The target was a RelE/ParE family toxin from an archaeal type II toxin-antitoxin system, possibly a single domain of the protein. Its site combined hydrophobic side chains, accessible loop backbone and charged strand residues.

Target sequence: MAWKVRYHKKAIKFLEKLDEGKRSILLSKIQELVNSLESGVLPIQRMDIKRLKGVWDGFLRLRVGEVRIIFKINVEDETIFIYSIHFREKVY

Starting 83-residue minibinder: MTPIEKALELFVKRAKENGGKVEKAYLVKRGKRYYFVIEAYDSEELVPLAKRLSKEFMEELSKEDPELASLIKGILFIPMKGS

Predicted structure:
């Protein structure tokens, strides 16, 4: 069983702008998602995953420090789709 | 109700009996086999529960009805809410 990862163009652009250390950390977390799905359970609490609502219905958000990864799981295709990656906005 | 649908229903019943807060459950077909997809509310016990129930269920089904068990590719738990 091999789950695949696909990236939207804008997620790729975000990763390309990061320094190598930060990019490596994010890619490691995405691999952790893959490993979790291959084991049959998303480790929701450990990985800080939330389900999105509204126009984003069906998407999930993974938080890694100041970074948020918006992704979707297509079970039929066995694919994790990384839609976007962005920094958290400041709240004043 | 088909045998695979009955198997999903039984699994969901067991999850609820063991404290799982299941919001929605359904089959997703992949080729000739199925995923059980369980959308459940987040909790500290969800991951351990999911792993234990899935293992026990598949072990029991494989002994009782190995042909039906072979139709189940995986059991996936997906969160409904996070902290």
């Amino acid at each position: 069983m091999a789950w695949k990862v696909r990236y939207h163009k804008k997620a790729i652009k975000f990763l390309e702008k990061l320094d190598e250390g930060k990019r490596s950390i994010l890619l490691s977390k995405i691999q952790e998602l893959v490993n979790s799905l291959e084991s049959g359970v998303l480790p929701i609490q450990r990985m800080d995953i939330k389900r999105l609502k509204g126009v984003w219905d069906g998407f999930l958000r993974l938080r890694v420090g100041e970074v948020r990864i918006i992704f979707k799981i297509n079970v039929e295709d066995e694919t994790i789709f990384i839609y976007s990656i962005h920094f958290r906005e400041k709240v004043y | 109700m088909t045998p695979i649908e009955k198997a999903l229903e039984l699994f969901v019943k067991r999850a609820k009996e063991n404290g799982g807060k299941v919001e929605k459950a359904y089959l997703v077909k992949r080729g000739k086999r199925y995923y059980f997809v369980i959308e459940a509310y987040d909790s500290e016990e969800l991951v351990p529960l999911a792993k234990r129930l899935s293992k026990e269920f598949m072990e029991e089904l494989s002994k009782e009805d190995p042909e039906l068990a072979s139709l189940i590719k995986g059991i996936l738990f997906i969160p409904m809410k996070g902290s």

The binder's sheet lay against target Val75 and Glu78, and its third strand ran along target Gly40 to Ile44. All structures and binding changes here were computed, not observed. Each round was compared with the template, the best design up to that point.

## Round 1: Ser83→Gln

The Ser83→Gln variant showed essentially unchanged predicted binding. The binder's terminal serine had no stable contact, and glutamine only grazed target Lys53. The template was kept.

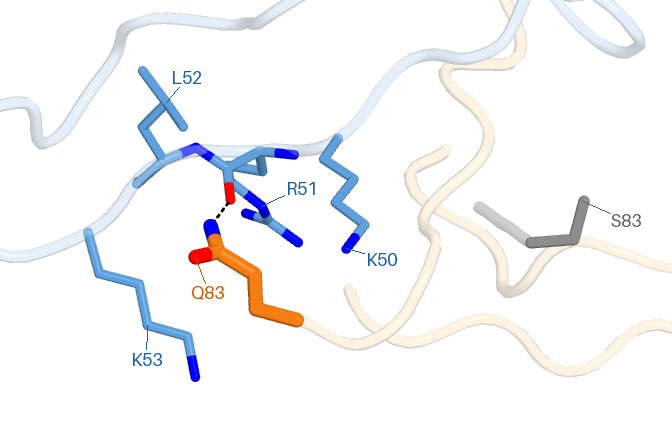
Ser83→Gln near target Lys50 to Lys53, with the old binder overlaid on the new pose (old side chain gray, new orange, target blue). These views use one predicted model apiece and draw its polar contacts as dashes; the text follows the consensus of the predictions, so the two can differ.

## Round 2: Val28→His, Tyr35→Glu

Val28→His with Tyr35→Glu sent predicted binding sharply downward. Both sheet residues had rested against target Val75, and Tyr35 had hydrogen-bonded to target Glu78. The variant could not be placed reliably. Lost packing or repulsion between glutamates was plausible, but neither mutation was tested alone.

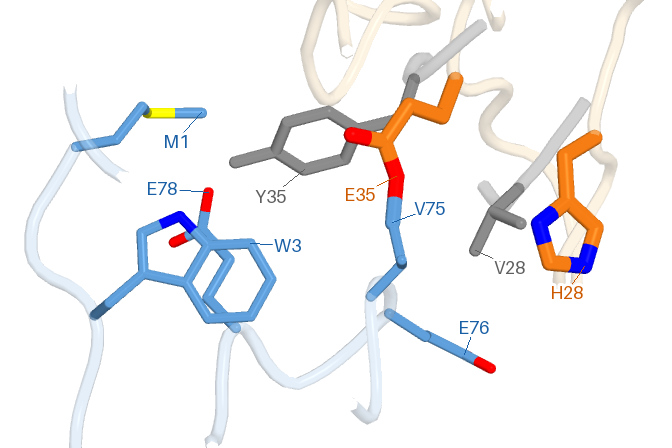
Val28→His and Tyr35→Glu with target Trp3, Val75, Glu76 and Glu78.

## Round 3: Leu76→Phe

The call for Leu76→Phe was that modelled binding went far down. This third-strand leucine had nestled among target Trp3, Gly40 and Val75. Phenylalanine gave no dependable pose, suggesting that the space could not take a larger, rigid ring.

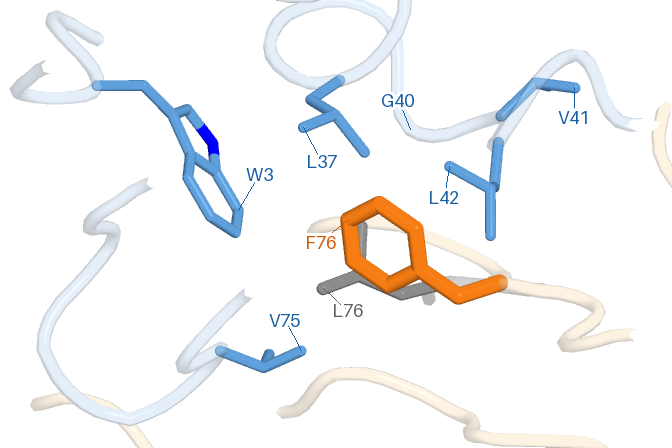
Leu76→Phe among target Trp3, Leu37, Gly40 and Val75.

## Round 4: Met80→Ala

Introducing Met80→Ala gave a large improvement in predicted binding, and a new template. In the binder's tail, methionine had pressed against target Arg51, which alanine hardly reached. Binder Pro79 gained a backbone hydrogen bond to that arginine, and binder Lys81 a salt bridge with target Asp57. Methionine may have obstructed these polar contacts.

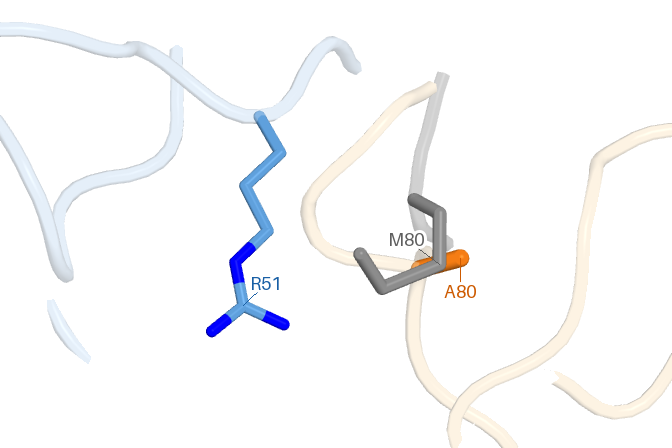
Met80→Ala beside target Arg51.

## Round 5: Pro79→Asp

Pro79→Asp greatly lowered the computed affinity. This third-strand proline had contacted target Leu42, Ile44 and Leu60. Aspartate instead hydrogen-bonded to target backbone at Leu42 and Ile44 to Arg46. The pose shifted, and binder Arg30 lost its salt bridge with target Glu78. A charge probably suited this hydrophobic patch poorly, despite the new bonds.

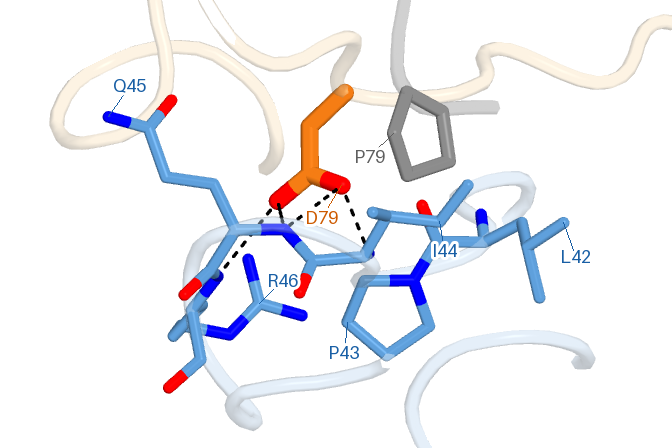
Pro79→Asp near target Leu42 to Arg46, with the old binder overlaid on the new pose.

## Round 6: Asp42→Ile

The Asp42→Ile variant showed better predicted binding and became the template. The loop aspartate had lain against target Ile44 and Gln45, whereas isoleucine just brushed Val41. Binder Glu44 and Lys51 gained packing with target Arg46 and Val41 respectively, while binder Leu76 left target Gly40. A nonpolar loop residue perhaps helped the neighbouring helix settle.

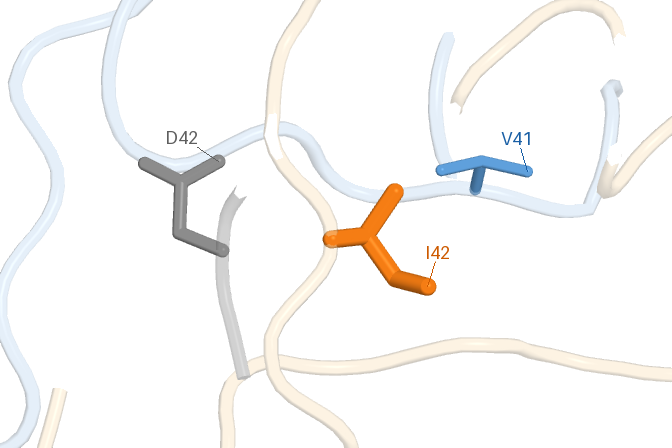
Asp42→Ile beside target Val41.

## Round 7: Ile75→Val

Ile75→Val moved predicted binding in neither direction. Both side chains at this third-strand position only skimmed target Gly40, so trimming one carbon apparently cost little. Isoleucine stayed.

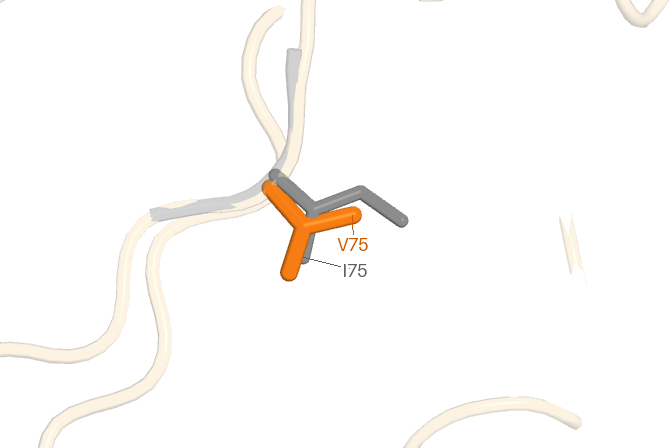
Ile75→Val, with no target residue near enough to draw.

## Round 8: Glu44→Lys, Phe77→Leu

For Glu44→Lys with Phe77→Leu, modelled binding was down. In the second helix, glutamate had contacted target Gln45 and Arg46, but lysine made only a backbone hydrogen bond to Gln45. Binder Phe77 had paired backbone to backbone with target Gly40 and Leu42 and covered Val41. Leucine lost those interactions. Weaker strand pairing was a plausible cause, though either mutation could have contributed.

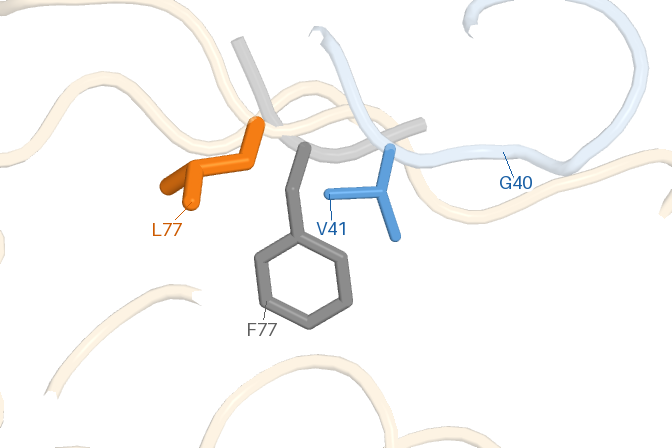
Phe77→Leu beside target Gly40 and Val41.

## Round 9: Leu27→Tyr, Tyr35→Arg, Lys81→Asp

Introducing Leu27→Tyr, Tyr35→Arg and Lys81→Asp brought a decline in predicted binding. First-strand position 27 stayed off the interface. Arg35 formed a salt bridge with target Glu78 but lost tyrosine's packing against that residue and Met1. Asp81 lay against target Arg51 and Lys53, giving up the bridge to Asp57. The effects could not be separated.

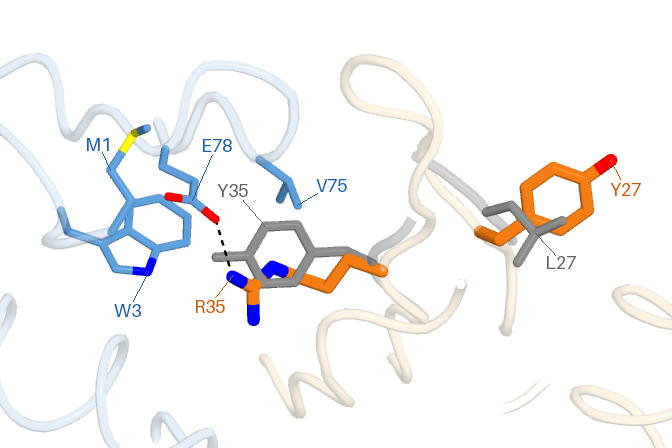
Tyr35→Arg and Leu27→Tyr with target Met1, Trp3, Val75 and Glu78.

## Round 10: Ala50→Lys

Ala50→Lys lowered the expected affinity steeply. This second-helix alanine had sat close to target Val41, while lysine lightly touched Leu42 and Ile44. Binder Glu44 and Val47 lost packing, and binder Phe77 lost its hydrogen bond to target Leu42. The long, charged side chain probably wedged the surfaces apart.

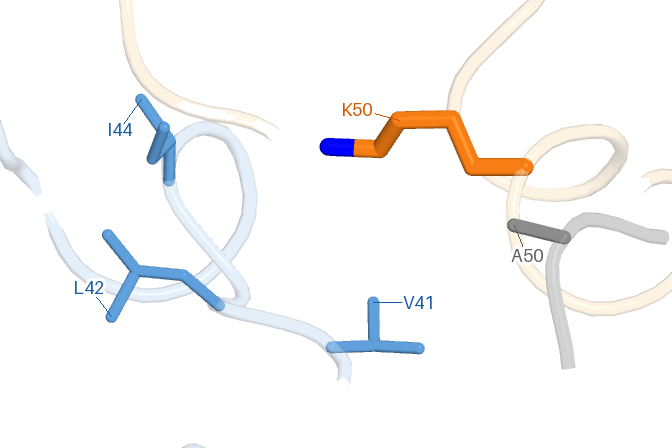
Ala50→Lys near target Val41, Leu42 and Ile44.

## Round 11: Lys51→Met

The Lys51→Met variant showed poorer predicted binding. Lysine, also in the second helix, had leaned on target Val41, presumably through its aliphatic stem. Methionine made only glancing contact with target Ser39 and Val41, so greater hydrophobicity did not bring closer packing.

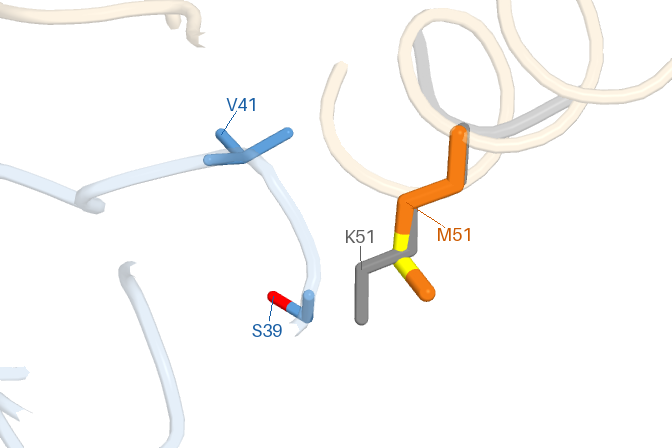
Lys51→Met near target Ser39 and Val41.

## Round 12: Ile78→Leu, Ser83→Gln

Ile78→Leu with Ser83→Gln sent predicted binding strongly upward, and both entered the template. In the third strand, Leu78 traded a light touch on target Arg51 for light touches on hydrophobic Leu42 and Val75. Gln83 packed against target Ile44, which serine had only grazed, and made a backbone hydrogen bond with Arg51. Its neutrality in round 1 pointed toward Leu78, but the template had since changed, so the credit remained uncertain.

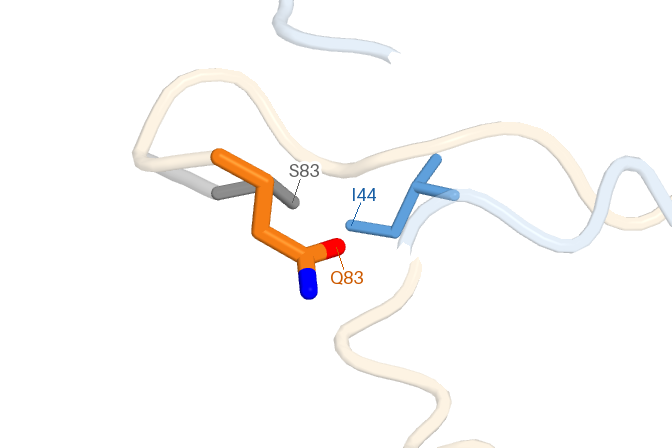
Ser83→Gln beside target Ile44.

## Round 13: Ala80→Gln

The call for Ala80→Gln was that modelled binding stayed flat, and alanine was retained. Both residues scarcely met target Arg51. The benefit in round 4 therefore seemed to come from removing methionine's particular packing, rather than from small size alone.

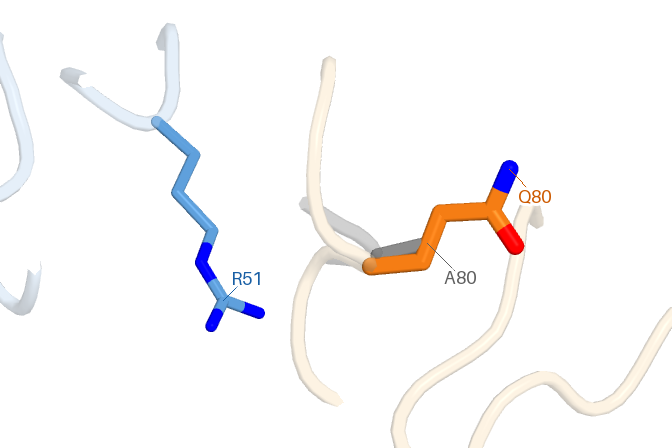
Ala80→Gln beside target Arg51.

## Round 14: Arg30→Lys, Lys73→Arg, Lys81→Pro

Introducing Arg30→Lys, Lys73→Arg and Lys81→Pro improved predicted binding, and all were carried forward. First-strand Lys30 gave up arginine's bonds to target Glu76 and Glu78, but also its close approach to positively charged target Lys4. Loop residue Arg73 kept a salt bridge with target Glu78, and Pro81 stayed against target Arg51. Binder Ile42, Ala50 and Leu76 gained hydrophobic contacts, while Pro79 left target Leu42. Reduced repulsion or a stiffer tail might have helped, but no mutation was isolated.

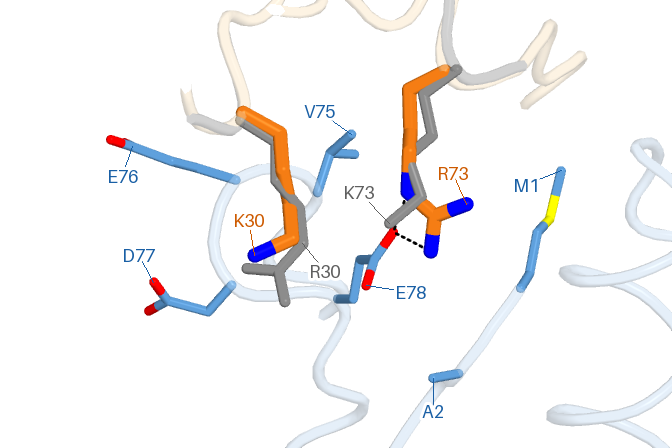
Arg30→Lys and Lys73→Arg with target Met1, Ala2 and Val75 to Glu78.

## Round 15: Lys30→Arg, Ile42→Ser

Lys30→Arg with Ile42→Ser lowered the computed affinity. Arginine regained its bonds to target Glu76 and Glu78, along with its proximity to Lys4. Serine lost isoleucine's contact with target Val41, and binder Glu44 loosened from target Gln45 and Arg46. Repulsion, lost packing or both apparently outweighed contacts recovered by binder Pro79 and Gln83.

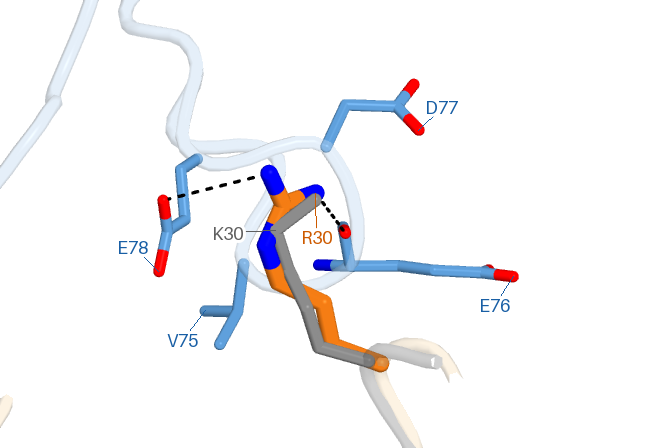
Lys30→Arg near target Val75 to Glu78.

## Round 16: Glu9→Ala

The Glu9→Ala variant showed about the same predicted binding and was not adopted. Neither residue at this first-helix position made lasting contact with the target.

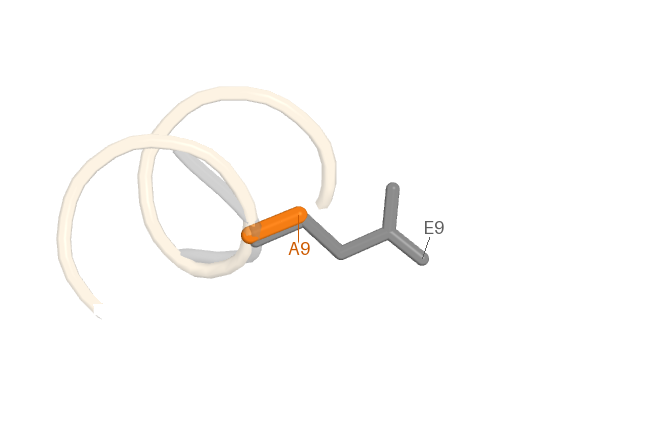
Glu9→Ala, with no target residue near enough to draw.

## Round 17: Pro3→Glu, Lys30→Arg, Ile42→Ser

With Pro3→Glu, Lys30→Arg and Ile42→Ser, the direction of predicted binding was downward. First-helix position 3 remained off the interface. Contacts changed much as in round 15, except that Ser42 also hydrogen-bonded to target Gln45. The repeated decline implicated the shared pair without distinguishing between them.

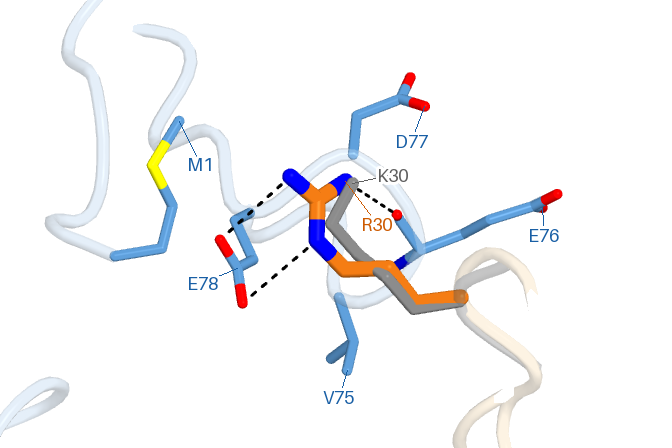
Lys30→Arg near target Met1 and Val75 to Glu78.

## Final design and target preferences

The round 14 template was the best overall, with far better predicted binding than the start. It carried Arg30→Lys, Asp42→Ile, Lys73→Arg, Ile78→Leu, Met80→Ala, Lys81→Pro and Ser83→Gln.

Final sequence: MTPIEKALELFVKRAKENGGKVEKAYLVKKGKRYYFVIEAYISEELVPLAKRLSKEFMEELSKEDPELASLIRGILFLPAPGQ

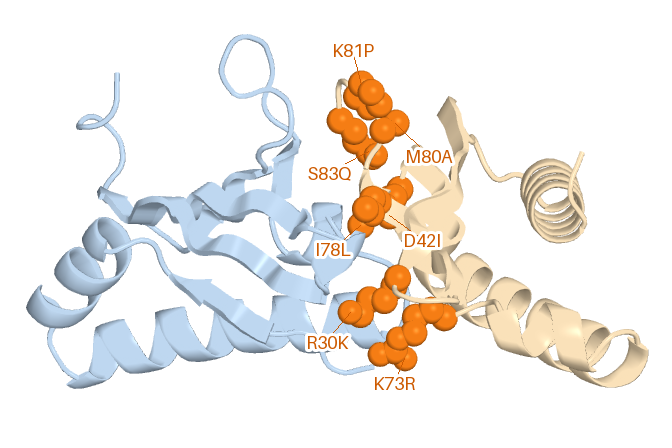
The final complex, with the target pale blue, the binder pale orange and side chains that differ from the start as orange spheres.

The predictions favored a closely fitted, hydrophobic third strand on the binder: Leu76 between target Trp3 and Val75, Phe77 paired with the backbone of target Gly40 and Leu42, and Pro79 against target Ile44. Binder Val28, Tyr35 and Val37 covered target Val75, while binder Ile42, Val47, a small Ala50 and Lys51 surrounded target Val41. Binder Glu39 and Arg73 supplied opposite charges to target Arg51 and Glu78, and binder Glu44 bonded to target backbone. In the tail, alanine or glutamine at position 80 was preferred to methionine. Lys30, Arg73, Leu78, Pro81 and Gln83 were favored only in combinations.

The predictions argued against phenylalanine at binder position 76, aspartate at 79 or 42, lysine at 50 and methionine at 51. Less directly, they disfavored charged replacements for Tyr35. Added hydrogen bonds or salt bridges generally did not appear to compensate for disturbed hydrophobic packing.